The target, a bacterial rhodanese-like domain-containing protein or one domain of it: MQTLTAEQLRRVIEGPQRVPVINVLDQDSYEQKHIPESVSVPLSEPNFVDQVDEQVSNCTDPVVVYCASSSCDASERAAEKLERAGFTGVRDFEAGVEGWAEAGYRLEGEGESRPN

The starting binder, a nanobody (VHH): EVQLVESGGGVVQPGGSLRLSCVASRIDIEDEIMAWYRQTPGNQRDWLATISDRGSTSYADSVKGRFTVSRDNAKNTVYLQMNSLRPEDTALYYCRDDLLGYWGQGTLVTVSS

Predicted starting complex, target first:
């Protein structure tokens, strides 16, 4: 299983090709704050693997998972679960929401910004 | 635009060896996760090997112990050393920037007597 830095993830998000970025926290946590362009697929969902599979065309396609911080192991557990299911392109952003903010990048969500 | 150009493919007898090269342009592979895939007619591209920006490697079970991926950041090049080749290794081999999703054009490897 491969890991990403915040700068690598920023380049993925700003890059020309669509790479799914999966927040594996509970949906409420996602709604409060999340990395821009990411989607909510909680690891706690019984159909987690199926939902991630819907985000890709092929199980060899790249997909990034993340959770709250470097002390949160949910994204590592999510990556292992996907790898056991046959995904070969899983990347873990271990630093999570906290690491993204510490790198100076903007978060989205109800707790971060709410224009109209 | 980013380009990945594979080379080193050819015809080799069973048990033989080949080394494939993938030269990148318009991107520094130093910051990238690079991978090798292969494809036979009528099938999906199969993942073979990945090498991270930090040099960590992983391999598909079908090639583990026979293939070795490596990188030379100074030459902006990724290699795939293929040993103990078998007829079932015959395929079009692709290099990929697995971080950003760029593909190369492929190089053909044929293993036959």
């Amino acid at each position: 299983m491969q890991t990403l830095t915040a700068e690598q993830l920023r380049r993925v998000i700003e890059g020309p090709q669509r790479v799914p970025v999966i927040n594996v926290l509970d949906q409420d946590s996602y709604e409060q704050k999340h990395i821009p362009e990411s989607v909510s697929v909680p690891l706690s969902e019984p159909n987690f693997v199926d939902q991630v599979d819907e985000q890709v065309s092929n199980c060899t396609d790249p997909v990034v998972v993340y959770c709250a911080s470097s002390s949160c192991d949910a994204s590592e557990r999510a990556a292992e679960k996907l790898e056991r299911a046959g995904f070969t392109g899983v990347r873990d952003f271990e630093a999570g929401v906290e690491g993204w903010a510490e790198a100076g990048y903007r978060l989205e969500g109800e707790g971060e910004s709410r224009p109209n | 635009e980013v380009q990945l150009v594979e080379s080193g493919g050819g015809v080799v007898q069973p048990g033989g060896s080949l080394r494939l090269s993938c030269v990148a342009s318009r991107i520094d592979i130093e910051d990238e996760i690079m991978a090798w895939y292969r494809q036979t007619p009528g099938n999906q591209r199969d993942w073979l090997a990945t090498i991270s920006d930090r040099g960590s490697t992983s391999y598909a079970d079908s090639v583990k112990g026979r293939f070795t991926v490596s990188r030379d950041n100074a030459k902006n090049t990724v290699y795939l050393q293929m040993n103990s080749l078998r007829p079932e290794d015959t395929a079009l081999y692709y290099c990929r920037d697995d971080l950003l999703g760029y593909w190369g054009q492929g190089t053909l490897v044929t293993v036959s007597s």

The site combined a helix of the target bearing Q8, R11 and V12, a strand bearing R91, and neighboring loops. From the binder's CDR3, L99 and L100 lay against the helix, while D98 paired with target R91. CDR1 and CDR2 added polar contacts, and framework residues Y37 and W47 rested on target T60 and T88, respectively. Numbering is sequential along each chain, not by an antibody scheme. Nothing was assayed: all structures and effects on binding were predicted by a model.

The first round applied D98F+Y102F to CDR3 of the starting parent sequence, where D98 formed its salt bridge with target R91 and Y102 leaned on target P16. The variant ranked far higher and became the parent. F98 lay against target P62 and G89, F102 stayed on P16, and binder residues 98 and 99 gained backbone hydrogen bonds to target Q17. Binder S56 also gained a hydrogen bond to target Q2, while R54 lost one to target T3. Covering proline and glycine with a ring may have been worth more than an exposed salt bridge, though the mutations were not tested separately.

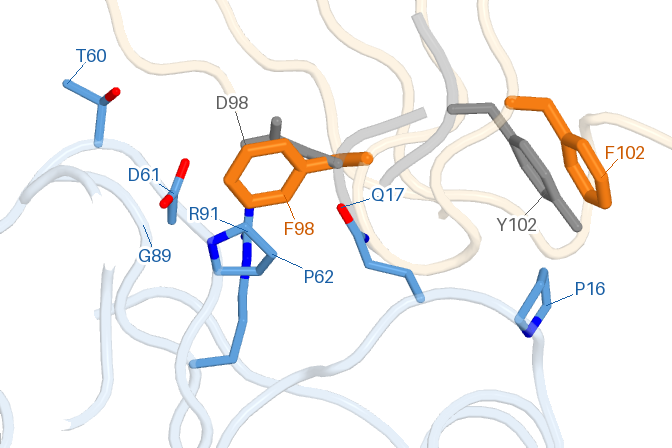
D98F+Y102F near target P16, Q17, P62, G89 and R91, with old side chains gray, new ones orange and target residues blue. Dashes in these pictures mark polar contacts in a single prediction; some don't hold up in repeat predictions, and the text doesn't count them.

Next came I33V, shortening a CDR1 side chain that rested against target R91. Predicted affinity increased, and the mutation was kept. V33 only grazed R91, and binder L99 lost contact with target P62, so the contacts did not explain the gain.

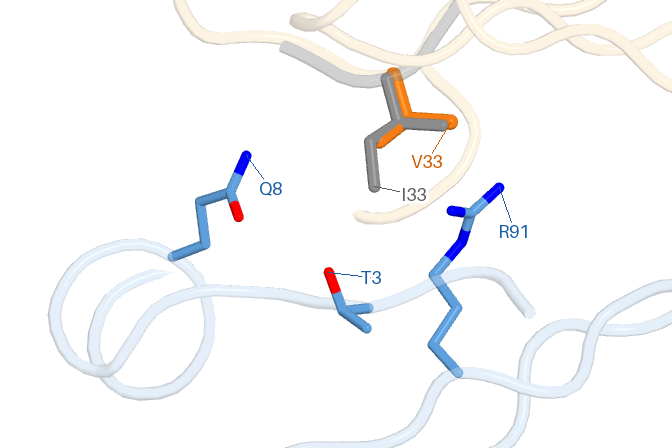
I33V with target T3, Q8 and R91.

S56Y replaced the CDR2 serine that hydrogen-bonded to target Q2. The predicted effect was strongly negative, and serine stayed. The nanobody adopted a different pose, with Y56 against target R106 and hydrogen-bonded to the backbone of target L107. The ring may have been too large for the space beside Q2.

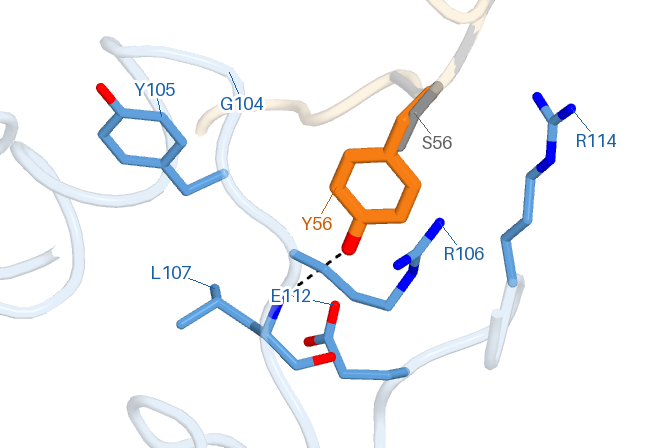
S56Y near target Y105, R106 and L107, with the old binder laid onto the new pose.

Also in CDR2, D53A removed a carboxylate that hydrogen-bonded to target Q8. This was heavily disfavored by the calculation and discarded. The model could not place the binder reliably. Alanine has no side-chain acceptor for the glutamine amide, which suggested that this bond helped to anchor the complex.

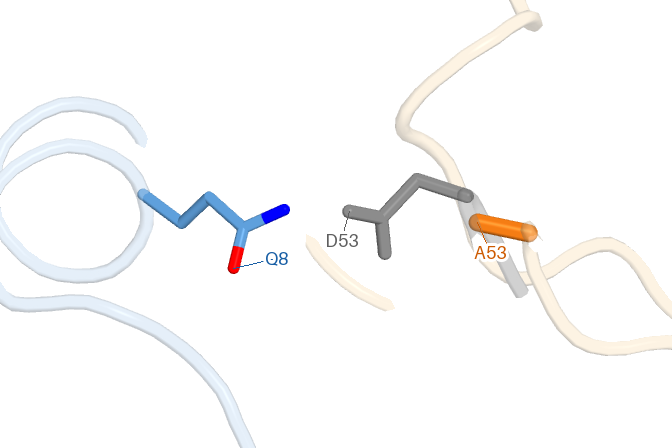
D53A beside target Q8.

L99K+L100V changed both CDR3 leucines. L99 touched target V12 and made a backbone hydrogen bond to Q17, while L100 lay along target R11. The pair ranked far lower and was dropped, with no dependable binding mode. Lysine would bring a charge to a nonpolar contact, and valine would shorten the reach toward the helix; either could have been responsible.

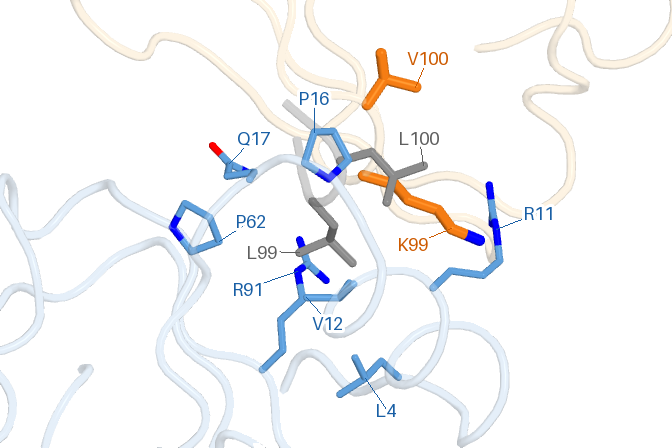
L99K+L100V laid onto the earlier design's pose, near target R11, V12, Q17 and R91.

Both mutations in E32P+L100M involved target R11, which formed a salt bridge with CDR1 residue E32 and a nonpolar contact with L100. Predicted affinity decreased sharply, leaving the parent unchanged and the variant's placement uncertain. Proline removes the charge and constrains the backbone, and methionine is more flexible than leucine, but their effects could not be separated.

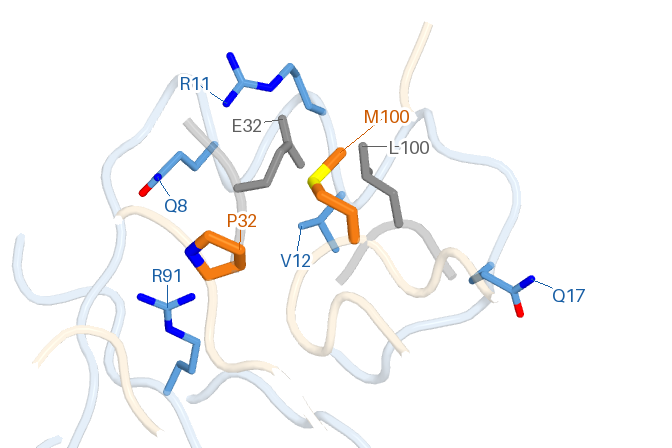
E32P+L100M near target Q8, R11 and V12.

S52G+R96K altered a CDR2 serine that only brushed target Q2 and a CDR3 arginine that hydrogen-bonded to target Q17. The calculation favored this variant, which became the parent sequence. K96 kept the bond to Q17, G52 sat at the edge of contact with target R91, and binder L100 gained contact with target V12. Smaller side chains may have let the loops settle against the helix, although neither mutation could be credited alone.

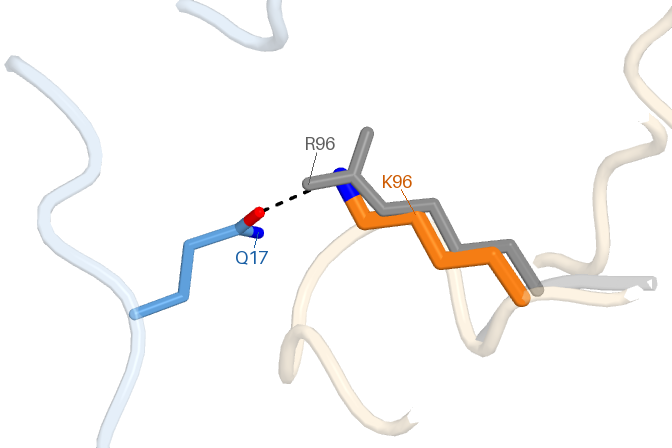
R96K beside target Q17.

L99Y put an aromatic ring where the CDR3 leucine now lay against target V12 and R91, its backbone bonded to Q17. The variant ranked much lower and was set aside. No trustworthy complex emerged. Taken with the earlier lysine variant, this suggested a snug nonpolar space, poorly suited to a long side chain with a polar tip.

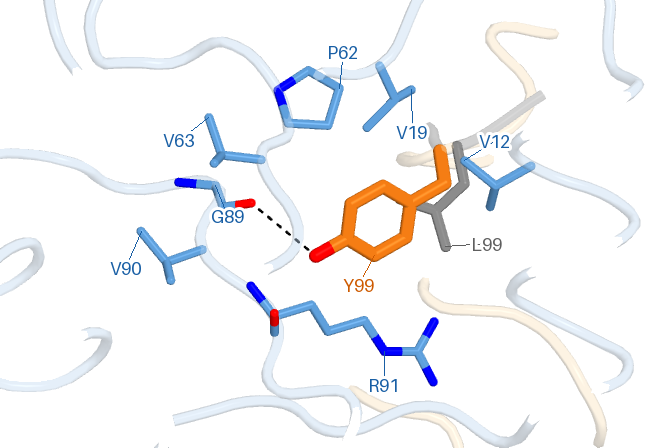
L99Y among target V12, V19, P62 and R91.

The neighboring leucine, in contact with target R11 and V12, underwent the same exchange in L100Y. The predicted effect was large and negative, so L100 remained. The binder's position was unresolved. Leucine probably matched the valine and the aliphatic stem of the arginine in a way that a broad, rigid ring could not.

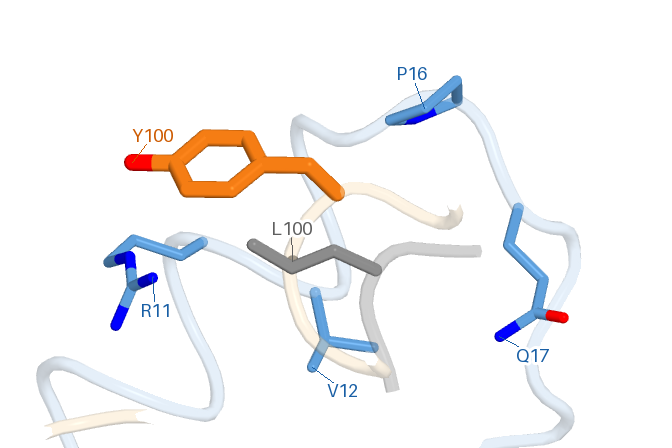
L100Y laid onto the earlier design's pose, near target R11, V12, P16 and Q17.

E32Y+F98D replaced the CDR1 partner of target R11 and restored the original aspartate in CDR3, where F98 covered target P62 and G89 and made a backbone bond to Q17. The combination was strongly disfavored and was not kept. Without a credible pose, I could only infer that losing the salt bridge, the ring or both had been costly.

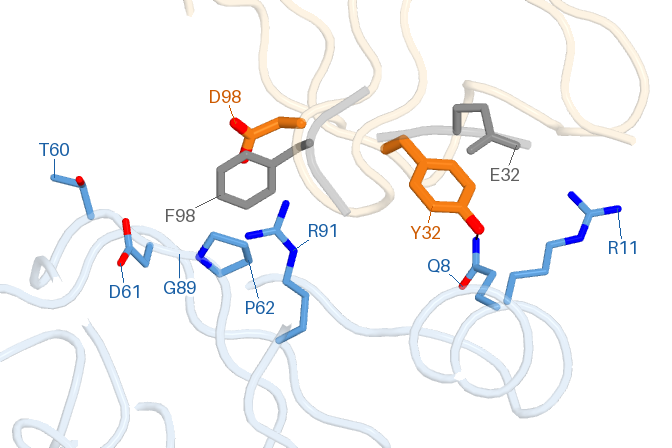
E32Y+F98D near target R11, P62, G89 and R91.

K96L+G101S changed the CDR3 residues around target Q17, to which K96 was hydrogen-bonded and with which G101 had only marginal contact. Predicted affinity fell steeply, and the parent stood. The model found no convincing arrangement. Leucine cannot donate the side-chain hydrogen bond, and serine may have restricted a backbone conformation open to glycine.

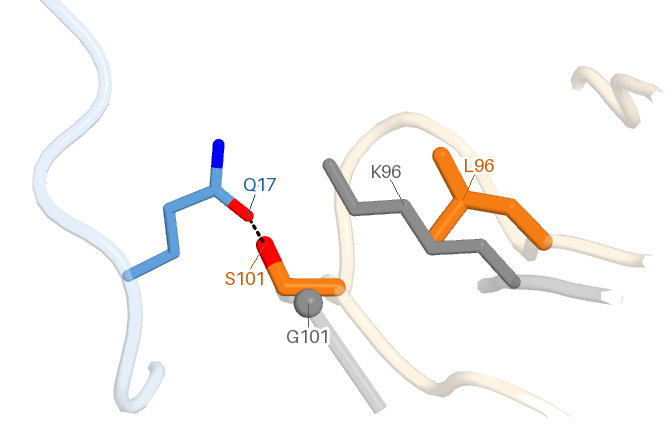
K96L+G101S around target Q17.

F98N, made alone, exchanged the ring lying over target P62 and G89 for a small amide. It ranked far below the parent and was rejected, with no reliable pose. Asparagine could in principle still make the backbone bond to target Q17, so the result pointed to the ring's nonpolar surface as important in its own right.

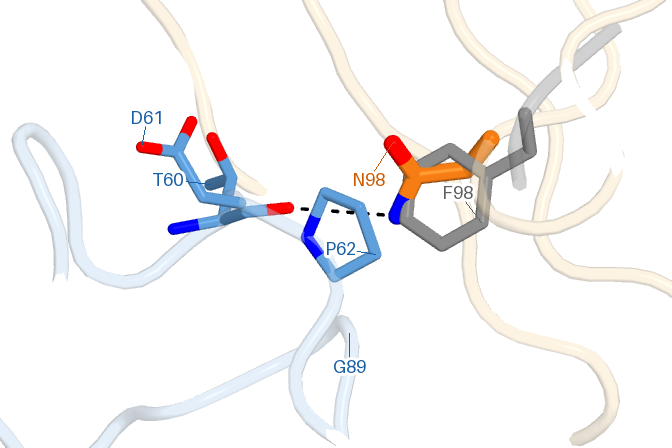
F98N near target T60, D61, P62 and G89.

G52D+F98W added a carboxylate at the CDR2 glycine that skirted target R91 and enlarged the ring over target P62 and G89. The calculation strongly disfavored the pair, and it was dropped. W98 preserved the phenylalanine's contacts and also reached R91, but D52 only grazed target Q2 and R91, and binder S56 lost its hydrogen bond to Q2. Either larger side chain might have nudged CDR2 out of position.

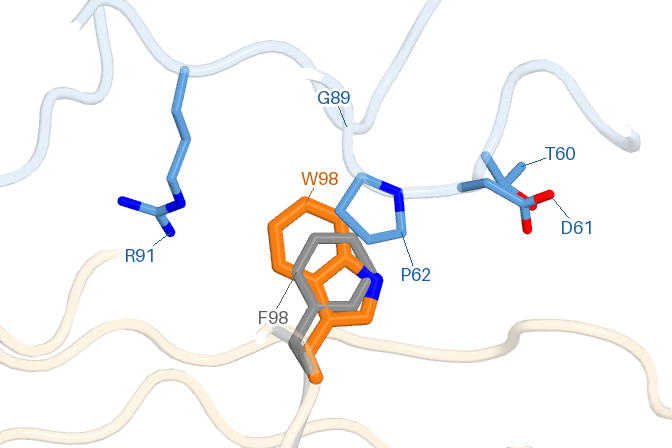
F98W near target P62, G89 and R91.

D53N+F98V neutralized the CDR2 aspartate bonded to target Q8 and shrank the CDR3 side chain covering target P62 and G89. The predicted effect was markedly negative, so neither was adopted. The complex could not be modelled with confidence. Both positions had already proved sensitive alone, so this round could not show whether asparagine was an adequate substitute at 53.

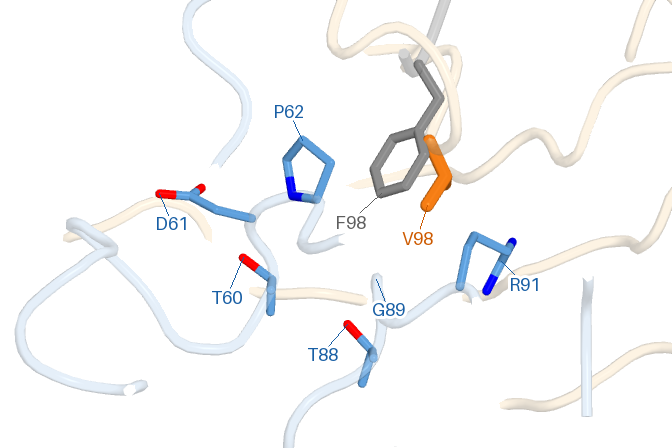
D53N+F98V, shown at position 98 near target P62, T88, G89 and R91.

D31I+K96Q changed a CDR1 residue whose backbone hydrogen-bonded to target Q8, along with the lysine bonded to target Q17. The variant ranked much lower and was discarded, its docking left uncertain. In principle isoleucine can keep a backbone bond and glutamine can donate to Q17, so the earlier contacts offered no clear explanation. Lost charges or an altered loop shape were possible causes.

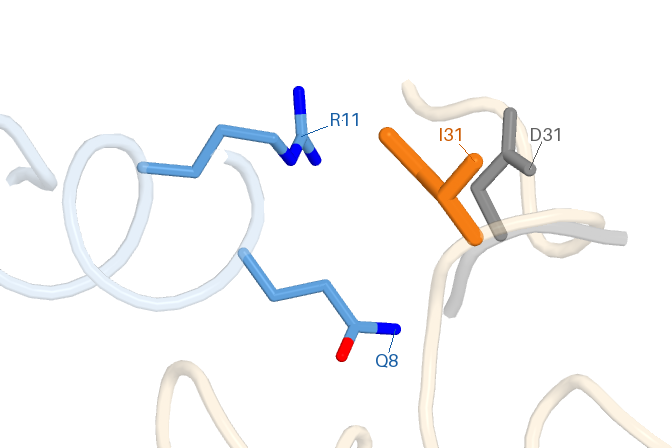
D31I beside target Q8 and R11.

S56T+F98W added a methyl group to the CDR2 serine bonded to target Q2 and placed tryptophan at the contact with target P62 and G89. Predicted affinity decreased greatly, and the parent was retained. W98 again kept the existing contacts and reached target R91, while T56 touched Q2 without a hydrogen bond. Both tryptophan variants had thus lost the bond to Q2, so either that loss or the larger ring could have been the shared liability.

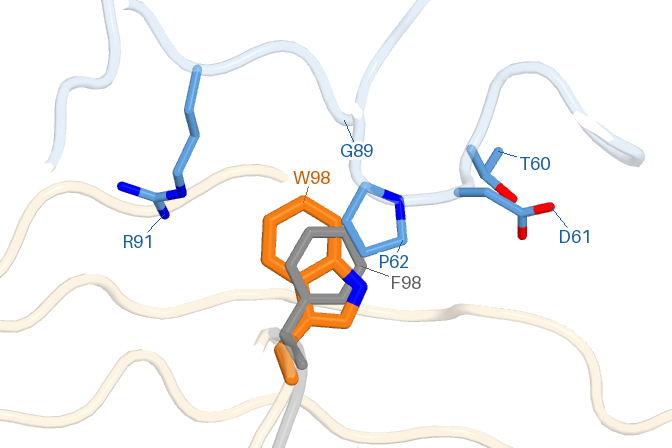
F98W from the S56T+F98W variant, near target D61, P62, G89 and R91.

The best design carried I33V+S52G+R96K+D98F+Y102F, ranked far higher than the start and had a confidently predicted interface.

Its sequence: EVQLVESGGGVVQPGGSLRLSCVASRIDIEDEVMAWYRQTPGNQRDWLATIGDRGSTSYADSVKGRFTVSRDNAKNTVYLQMNSLRPEDTALYYCKDFLLGFWGQGTLVTVSS

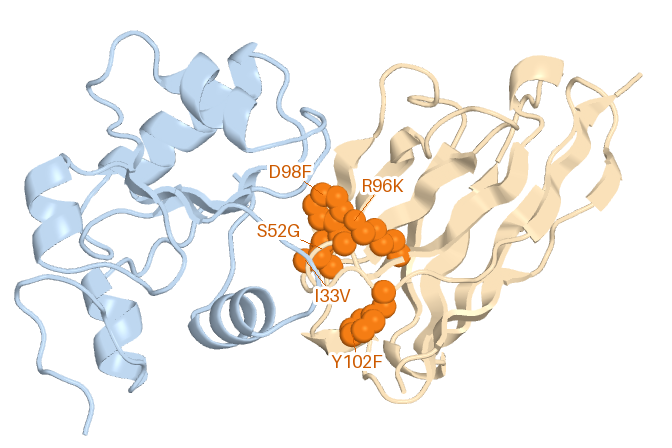
The whole final complex, with the target pale blue, the binder pale orange and side chains that differ from the start as orange spheres.

Against this target, the predictions favored a closely fitted, nonpolar CDR3: F98 over target P62 and G89, L99 against target V12 and R91, and L100 along target R11 and V12. Target Q17 was held by the binder's backbone at 98 and 99 and by a basic side chain at 96, lysine in the best design. Around this core, the calculation preferred D53 bonded to target Q8, a small S56 bonded to target Q2 and a compact V33 beside target R91. It also favored keeping the salt bridge from E32 to target R11 and the backbone bond from D31 to target Q8, though those residues were only changed in pairs. Binder W47 on target T60 and T88, and F102 on target P16, completed the surface.

The clearest mutations to avoid, on these predictions, were tyrosine at 56, 99 or 100, alanine at 53 and asparagine at 98. Tryptophan at 98 was disfavored in both combinations tried, despite its extra contact, which suggested that fit mattered more here than added bulk.